# A helical minibinder against Vagococcus phosphoribosylglycinamide formyltransferase

A phenylalanine on a β-strand is the most distinctive residue of this site, with a leucine, an alanine and a proline nearby and charged side chains around them. It belongs to phosphoribosylglycinamide formyltransferase from Vagococcus, an enzyme of purine biosynthesis.

Target sequence: MRVAIFASGSGSNFQALVESFKQEEIPGKLVCLFCDQEEAYVIKRAEKENVPYFVLPKKKTQTKADYEKQIIHLLETARVDLICLAGYMKILGKELLEAYPNRIINLHPSLLPKFPGAHSIEEFYNSSEKETGITIHLVDKGVDTGPIIFQKKISRQEQDSLEDLTGKIHELEHRYYPKIIAEFIRENVAE

Starting binder, 65 residues long: NYVKYLYRKYKGAFQEIVAFFEKNPDINEEIFEELKKKFGLSDEDFPDLLTLALAIYVNKKRKKQ

Structure prediction before any mutation:
Amino acid sequence: MRVAIFASGSGSNFQALVESFKQEEIPGKLVCLFCDQEEAYVIKRAEKENVPYFVLPKKKTQTKADYEKQIIHLLETARVDLICLAGYMKILGKELLEAYPNRIINLHPSLLPKFPGAHSIEEFYNSSEKETGITIHLVDKGVDTGPIIFQKKISRQEQDSLEDLTGKIHELEHRYYPKIIAEFIRENVAE
Amino acid sequence: NYVKYLYRKYKGAFQEIVAFFEKNPDINEEIFEELKKKFGLSDEDFPDLLTLALAIYVNKKRKKQ
């Protein structure tokens, strides 16, 4: 299975996935990074790790459909079979979802359906909830609403700062996202 | 490193594929088969070489805009 990673920012999960692919812990091949941001730090990670990458900012004059058709053309030329979202900030539209049915995985830093959206760690931290975690799921038409593949819980400690909690969440992400992607690939190419 | 391996093994083909994209942004399978035959590319390496060449083209075009 040929894998593309989508990222918009620092790319710490991209880095963890690259390391797991290099250690042969994930079956298949990491073929490229797709980044929608001109200046994202993840681009430097891809360069250092010698991973092919595409940087394609969306123009204001483009529809989401036309933008996604450009992305699909890149992915089809690269013969991508699986998309792993790793800090990708745009909501996926119809074209990508229809081109890669059940082949887009997302990592979200909460116990979905709780705390969906872009500020989930901070919203949890400011809430009375005692447990949070990570969710790995298939992407469908909803924001953070597709079928859940895996969840891992973590309990808040009273002394945890927001930074402490964020670090604990990132540690879970780096540990489990590679493992769950590997399991998904094994279950979907074992034929 | 597999990317460095591809570049070393297929450097001439790589440069021509990038030059091809610059002149002909519409990519199709017939052209890919012609390129594969012209340079003796293996079926194993061709998708990865094409991916790398396309990535360079896309990023180069972005910087010119």
């Amino acid at each position: 299975m040929r894998v593309a990673i989508f990222a918009s920012g620092s790319g710490s999960n991209f880095q963890a996935l690259v390391e797991s692919f290099k250690q042969e812990e994930i079956p298949g091949k990491l073929v490229c990074l797709f980044c929608d941001q001109e200046e994202a730090y993840v681009i430097k990670r891809a360069e250092k790790e010698n991973v092919p990458y595409f940087v394609l900012p969306k123009k204001k004059t483009q529809t989401k459909a036309d933008y996604e058709k450009q992305i699909i053309h890149l992915l089809e030329t690269a013969r991508v079979d699986l998309i792993c979202l790793a800090g990708y900030m745009k909501i996926l539209g119809k074209e990508l979802l229809e081109a890669y049915p059940n082949r887009i995985i997302n990592l979200h830093p909460s116990l979905l359906p709780k705390f969906p959206g872009a500020h989930s760690i901070e919203e949890f931290y400011n809430s009375s909830e005692k447990e949070t975690g990570i969710t790995i799921h298939l992407v469908d038409k909803g924001v953070d609403t597709g079928p859940i593949i895996f969840q891992k819980k973590i309990s808040r400690q009273e002394q945890d700062s927001l930074e402490d909690l964020t670090g604990k969440i990132h540690e879970l992400e780096h540990r489990y996202y590679p493992k769950i992607i590997a399991e998904f690939i094994r279950e979907n190419v074992a034929e | 490193n597999y990317v460095k391996y591809l570049y070393r093994k297929y450097k001439g083909a790589f440069q021509e594929i990038v030059a091809f994209f610059e002149k002909n942004p519409d990519i199709n399978e017939e052209i890919f088969e012609e390129l594969k035959k012209k340079f003796g590319l293996s079926d194993e390496d061709f998708p990865d070489l094409l991916t790398l060449a396309l990535a360079i083209y896309v990023n180069k075009k972005r910087k010119k805009q």

No experiment stands behind what follows: structures and binding outcomes alike are computed predictions.

The starting binder meets the target mainly through its fourth helix. There, binder Leu54, Ala55 and Val58 gather around target Phe54, while binder Asn59 hydrogen-bonds to the backbone of target Tyr53 and Val55. Near the start of the helix, binder Asp48 forms salt bridges with target Arg2 and Lys29. Each variant is made from, and compared with, the current lead, meaning the best design so far. Mutations always refer to the binder.

## The fourth helix and the strand it faces

We begin with Thr51Val/Ala55Leu/Val58Met, all in the fourth helix. Binder Thr51 rests on target Ala78, and binder Ala55 and Val58 on target Phe54. It is through these mutations that the binder is modified, and its predicted affinity falls sharply. The variant cannot be placed on the target with confidence. Larger side chains may crowd a closely fitted surface, though no single mutation can be blamed. The starting design remains the lead.

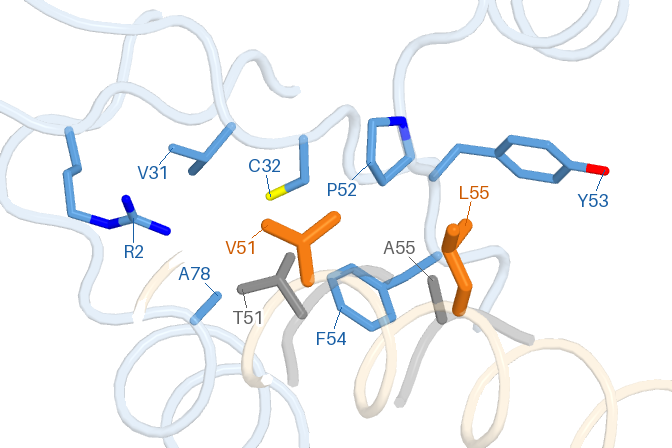
Thr51Val and Ala55Leu are laid onto the earlier pose, with old side chains gray, new ones orange and target residues, including Pro52, Phe54 and Ala78, blue. In every panel, a dashed line is a polar contact in that particular model; the text follows the consensus of the predictions, so the two can differ.

Asn1Ser/Pro47Ala/Arg62Gly alters the periphery. Binder Asn1 touches target Asn50, binder Pro47 touches target Arg79, and binder Arg62, late in the fourth helix, lies on target Val55 and pairs with target Glu38. Against the current lead, predicted binding is about equivalent, and the variant is not kept. Ser1 and Ala47 only graze the target, Gly62 has no lasting contact, and binder Val3 leaves target Asn50. Salt bridges appear from binder Glu29 to target Arg79 and from binder Glu44 to target Lys29, and these may offset the losses.

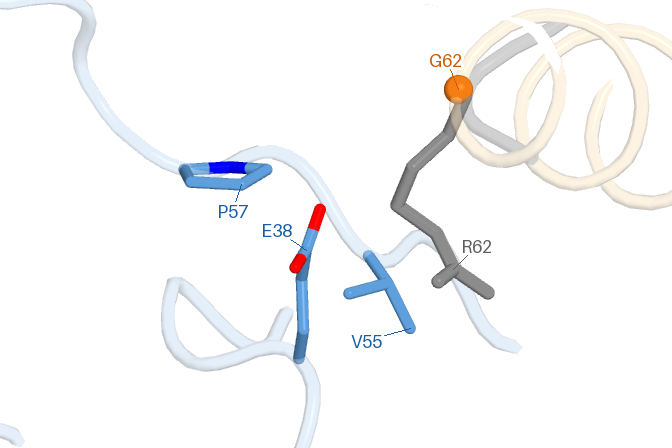
Arg62Gly is shown with target Glu38, Val55 and Pro57.

Leu50Val shortens a fourth-helix side chain that leans on target Thr77. Looking at this mutation, the predicted verdict on binding is favorable, and the variant becomes the current lead. Val50 only brushes Thr77, while binder Asp48 now packs against its salt-bridge partner, target Lys29. The smaller residue may let the helix settle better, but the contacts alone do not explain the gain.

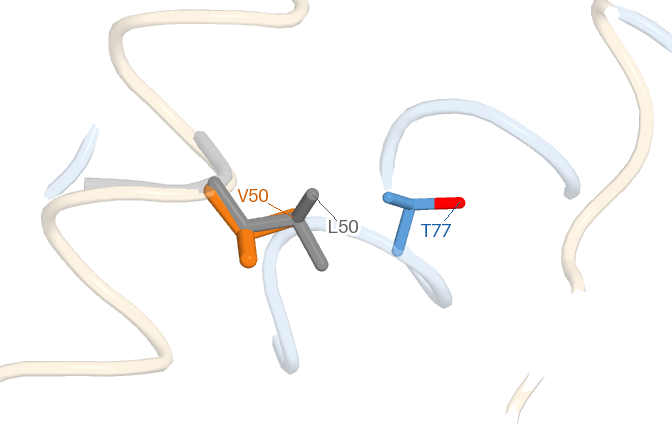
Leu50Val is shown beside target Thr77.

In Glu29Lys/Ala55Leu/Gln65Phe, the original third-helix glutamate grazes target Arg79, the alanine sits on target Phe54, and the terminal glutamine has no regular partner. The modelled interface is likely far worse than that of the current lead, which stays. No reliable pose emerges. Both variants containing Ala55Leu behave this way, which suggests there is little room over the target's ring. However, a lysine near target Arg79 could also be repelled.

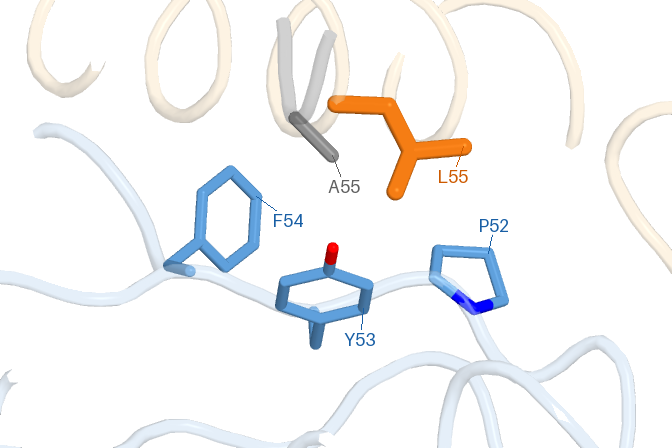
Ala55Leu is laid onto the earlier pose beside target Pro52, Tyr53 and Phe54.

## The binder's two ends

Lys4Leu replaces a first-helix residue with no persistent target contact. The binder is modified through this mutation alone, and its predicted affinity holds steady, so the lead is unchanged. The leucine finds no partner either, which probably explains the indifference.

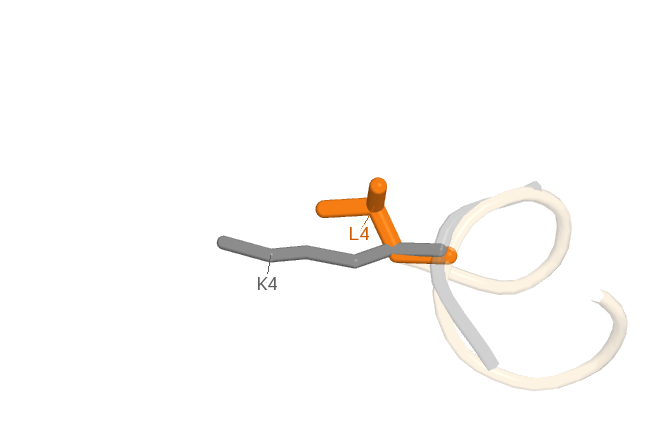
Lys4Leu is shown with no target residue close enough to draw.

Lys9Arg/Asn28Pro/Arg62Ala changes a first-helix residue and a loop residue, neither in steady contact, along with the arginine that meets target Glu38 and Val55. Set against the current lead, the variant is computed to bind worse and is dropped. Ala62 hardly reaches those residues and cannot form the salt bridge, and binder Ile27 loses target His73 and Thr77. The missing charge pair could be responsible, as could a loop reshaped by proline.

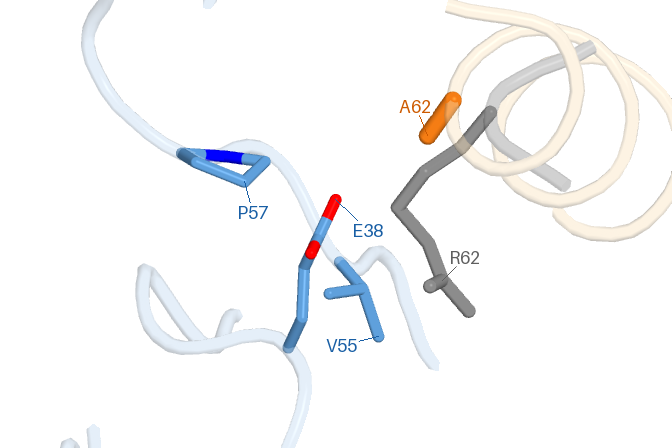
Arg62Ala is shown with target Glu38, Val55 and Pro57.

Arg62Trp changes that same partner of target Glu38 and Val55 on its own. Here the predicted verdict is unfavorable, and the lead keeps its arginine. Tryptophan covers target Glu38, Val55 and Pro57, and binder Gln65 gains a hydrogen bond to target Lys59. The salt bridge is gone, however, and binder Ile27 leaves target His73. Added packing apparently does not repay these losses.

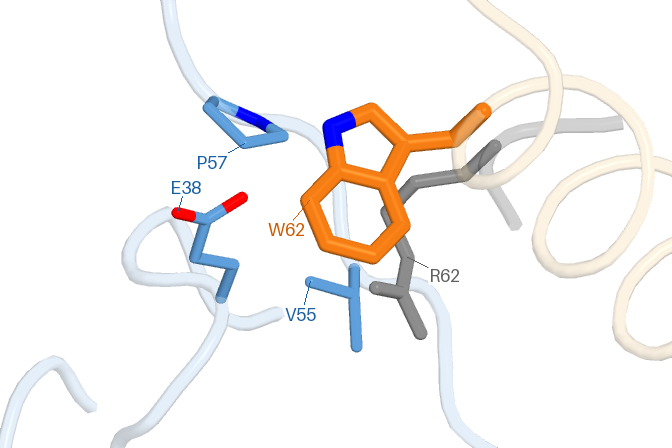
Arg62Trp is shown with target Glu38, Val55 and Pro57.

Asn1Ser, now by itself, trims the terminal residue lying against target Asn50. The modelled interface is likely equal to that of the current lead, and the mutation is not carried forward. Serine keeps the contact, so either small polar residue seems to serve. Elsewhere, binder Arg62 gains target Pro57 and a hydrogen bond to the backbone of target Val55, while binder Ile27 loses target His73.

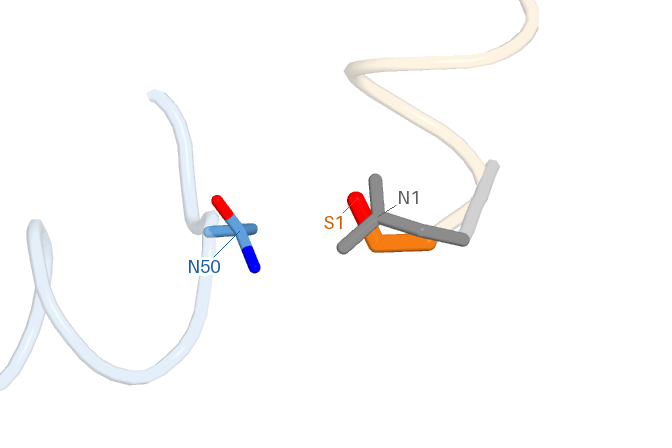
Asn1Ser is shown beside target Asn50.

## The target helix and its surroundings

Asp26Phe/Pro47Thr/Leu54Phe spans a loop and the fourth helix. Binder Asp26 grazes target His73, binder Pro47 meets target Arg79, and binder Leu54 lies among target Phe54, Leu74 and Thr77. With the binder modified through these mutations, its predicted affinity rises greatly. This variant, which retains Val50, becomes the current lead.

Binder Phe26 rests on target His73, and binder Thr47 touches target Arg2 as well as Arg79. Binder Phe54 keeps the leucine's partners and adds target His73. Binder Val58 gains target Leu74, and binder Arg62 gains target Pro57 and the backbone of Val55, while contacts from binder Val3 to target Asn50 and binder Ile27 to target His73 lapse. The broad aromatic rings plausibly cover the target helix more fully, but the credit belongs to the mutations as a set.

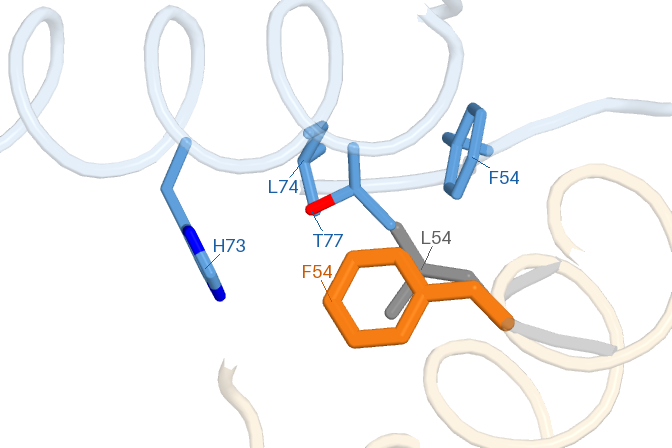
Leu54Phe is shown among target Phe54, His73, Leu74 and Thr77.

Phe32Ile alters a third-helix residue that has no steady contact with the target. Compared with the current lead, predicted binding is far worse, so the phenylalanine stays. Isoleucine makes no contact either, yet binder Ile27 loses target Thr77, and binder Glu29 loses the salt bridge it makes with target Arg79 in the lead. Phe32 probably supports the part of the binder's fold that positions them.

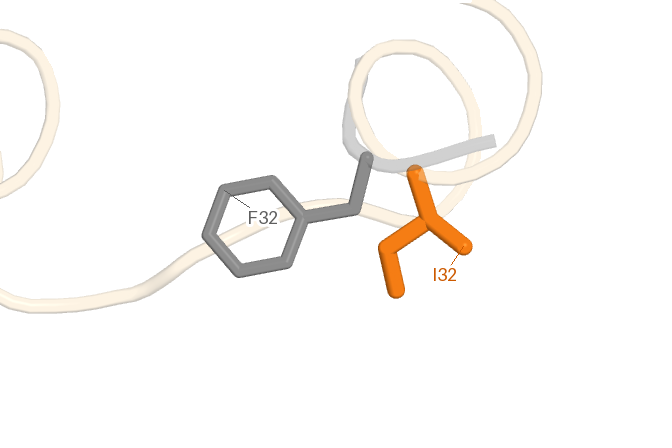
Phe32Ile is shown with no target residue near enough to draw.

Lys4Leu returns in a new setting, since the lysine of this lead touches target Asn50. Looking at this mutation, the predicted verdict is neutral, and the lead stands. Leucine touches the same residue, suggesting that the contact needs no positive charge.

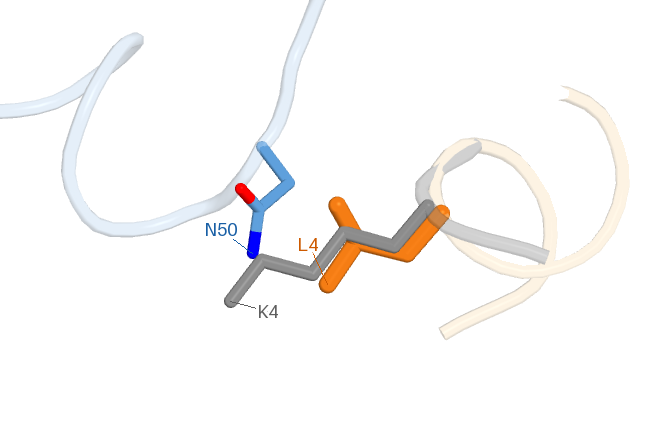
Lys4Leu is shown beside target Asn50.

Thr51Trp replaces a fourth-helix residue that rests on target Ala78 and, in this lead, hydrogen-bonds to target Arg2. The modelled interface is likely far worse than the current lead's, and the variant is discarded. It has no dependable pose. The indole is probably too large for this spot. Both replacements tried here, valine and tryptophan, also remove the threonine hydroxyl.

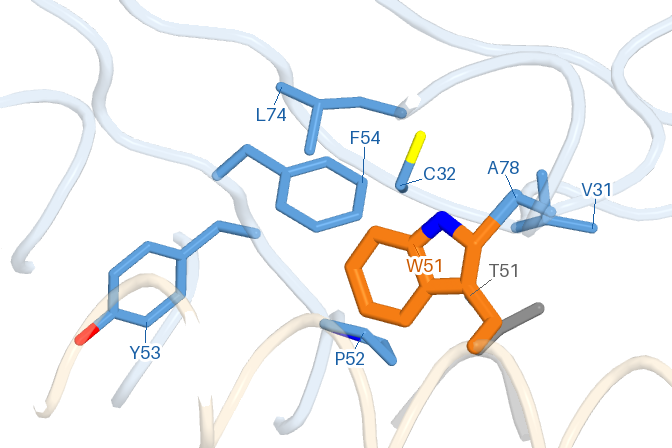
Thr51Trp is laid onto the earlier pose among target residues including Val31, Phe54, Leu74 and Ala78.

## The polar rim

In Asn1His/Tyr2Thr/Glu29Trp, the original asparagine touches target Asn50, the tyrosine brushes target Lys29, and the glutamate pairs with target Arg79. Through these mutations the binder's predicted affinity falls, and none is kept. His1 only grazes target Lys29, Thr2 has no lasting contact, and Trp29 lies against target Arg79 without a charge pair. Binder Pro25 loses its backbone hydrogen bond to target His73, binder Phe26 leaves that histidine, and binder Thr51 loses its hydrogen bond to target Arg2. Such scattered losses suggest that the binder shifts, though the cause is not isolated.

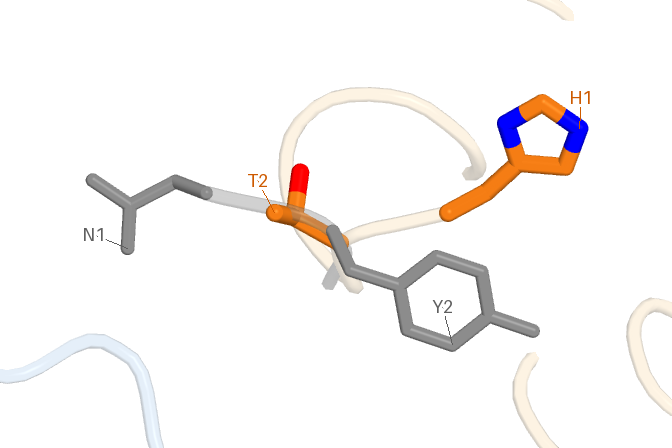
Asn1His and Tyr2Thr are shown with the old binder laid onto the new pose and no target residue close enough to draw.

Lys4Gln puts an amide in place of the lysine next to target Asn50. Against the current lead, computed binding is equivalent, and the lysine stays. Glutamine keeps the contact and adds a hydrogen bond to Asn50. At an interface edge, such a bond may simply replace one to water.

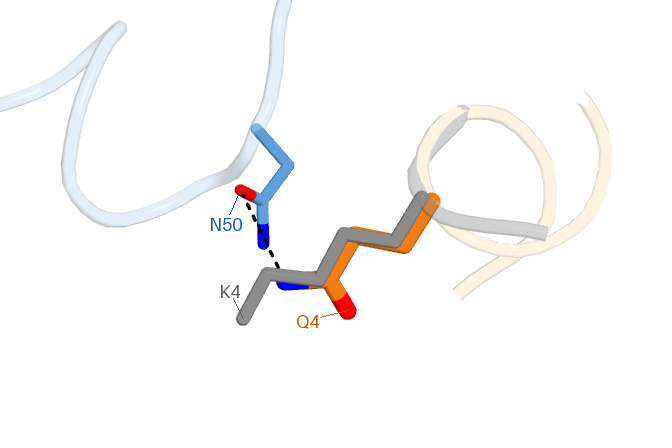
Lys4Gln is shown beside target Asn50.

Arg62Leu replaces a side chain that now pairs with target Glu38, lies along target Val55 and Pro57, and hydrogen-bonds to the Val55 backbone. The predicted verdict is strongly unfavorable, leaving the lead as it is. Leucine merely brushes Val55 and Pro57. Binder Phe32 gains target Arg79, while binder Ile27 loses target Thr77. The likely cost is the loss of arginine's polar bonds, with no new salt bridges of the kind that accompany Arg62Gly.

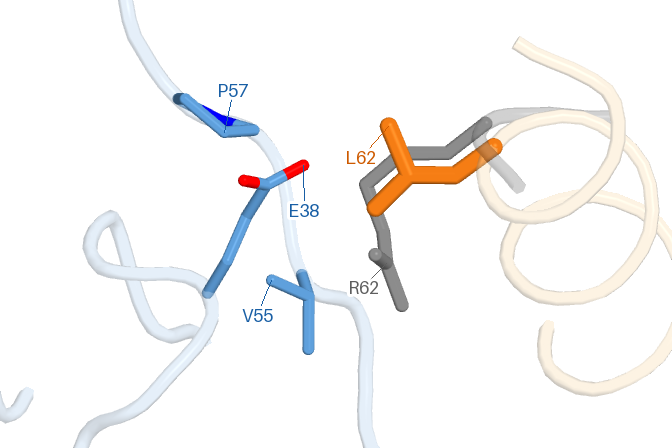
Arg62Leu is shown with target Glu38, Val55 and Pro57.

Ile27Gln/Leu52Val/Arg62Tyr changes the loop residue on target Thr77, the fourth-helix residue on target Pro52, and again the partner of target Glu38. The modelled interface is likely far worse than that of the current lead, which is retained. Gln27 has no stable contact, Val52 scarcely reaches target Pro52, and Tyr62 lies on target Leu56 instead of the arginine's partners. Any of these losses could contribute.

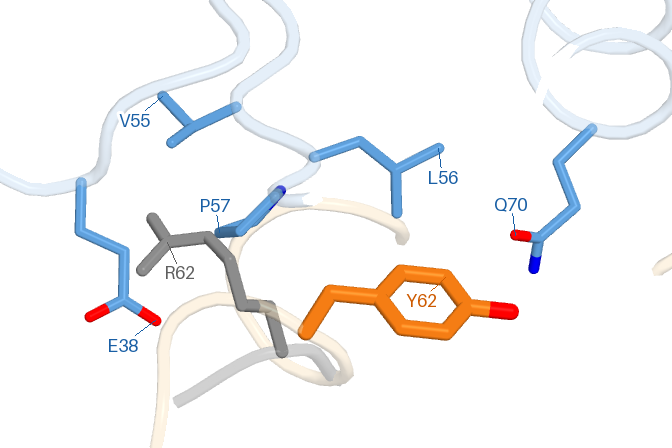
Arg62Tyr is shown with target Glu38, Val55, Leu56, Pro57 and Gln70.

Glu44Leu replaces the acid early in the fourth helix that pairs with target Lys29. It is through this single mutation that the binder is modified, and its predicted affinity falls steeply, so the glutamate stays. The variant has no trustworthy placement on the target. The charge pair may help orient the binder, but the starting design docks without it, so an effect on the binder's own helix is also possible.

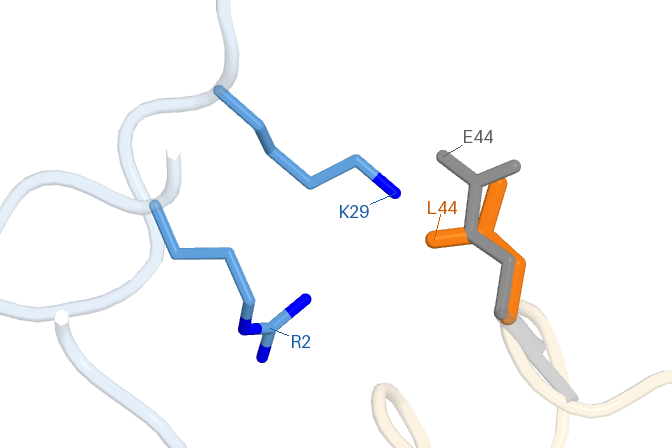
Glu44Leu is laid onto the earlier pose beside target Arg2 and Lys29.

## The whole interface

The best design overall carries Asp26Phe/Pro47Thr/Leu50Val/Leu54Phe and is predicted to bind far better than the starting design.

Its sequence: NYVKYLYRKYKGAFQEIVAFFEKNPFINEEIFEELKKKFGLSDEDFTDLVTLAFAIYVNKKRKKQ

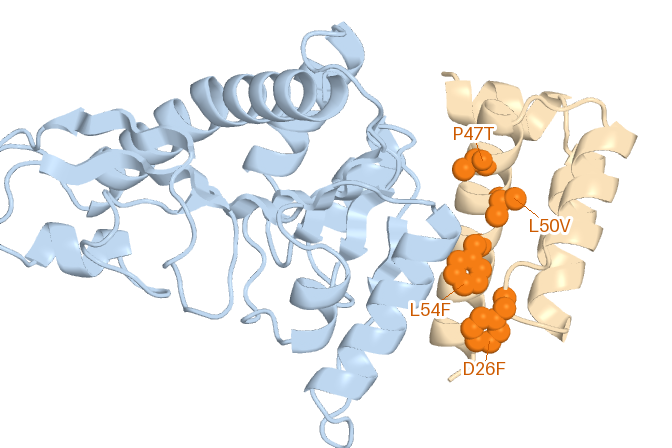
The final complex is shown with the target pale blue, the binder pale orange and the side chains that differ from the start as orange spheres.

The predictions favor a binder helix fitted closely over target Phe54, Leu74 and Ala78. They favor aromatic rings at binder positions 26 and 54, both reaching target His73, together with threonine at 47, although these are supported only as a group. At binder position 50, valine is preferred to leucine. The best design also keeps the small Thr51 and Ala55, the hydrophobic Ile27, Leu52 and Val58, and the polar Asp48 and Asn59, a pair that no variant tests.

Around this center, the predictions favor complementary charges: binder Glu44 for target Lys29, binder Arg62 for target Glu38 and, less certainly, binder Glu29 for target Arg79. The binder's amino terminus is more permissive, accepting serine at position 1 and leucine or glutamine at 4. The changes to avoid in the binder are added bulk at 51 and probably 55, hydrophobic replacements for the paired charges, and a smaller, branched residue in place of Phe32, which appears to support the interface without steadily touching the target.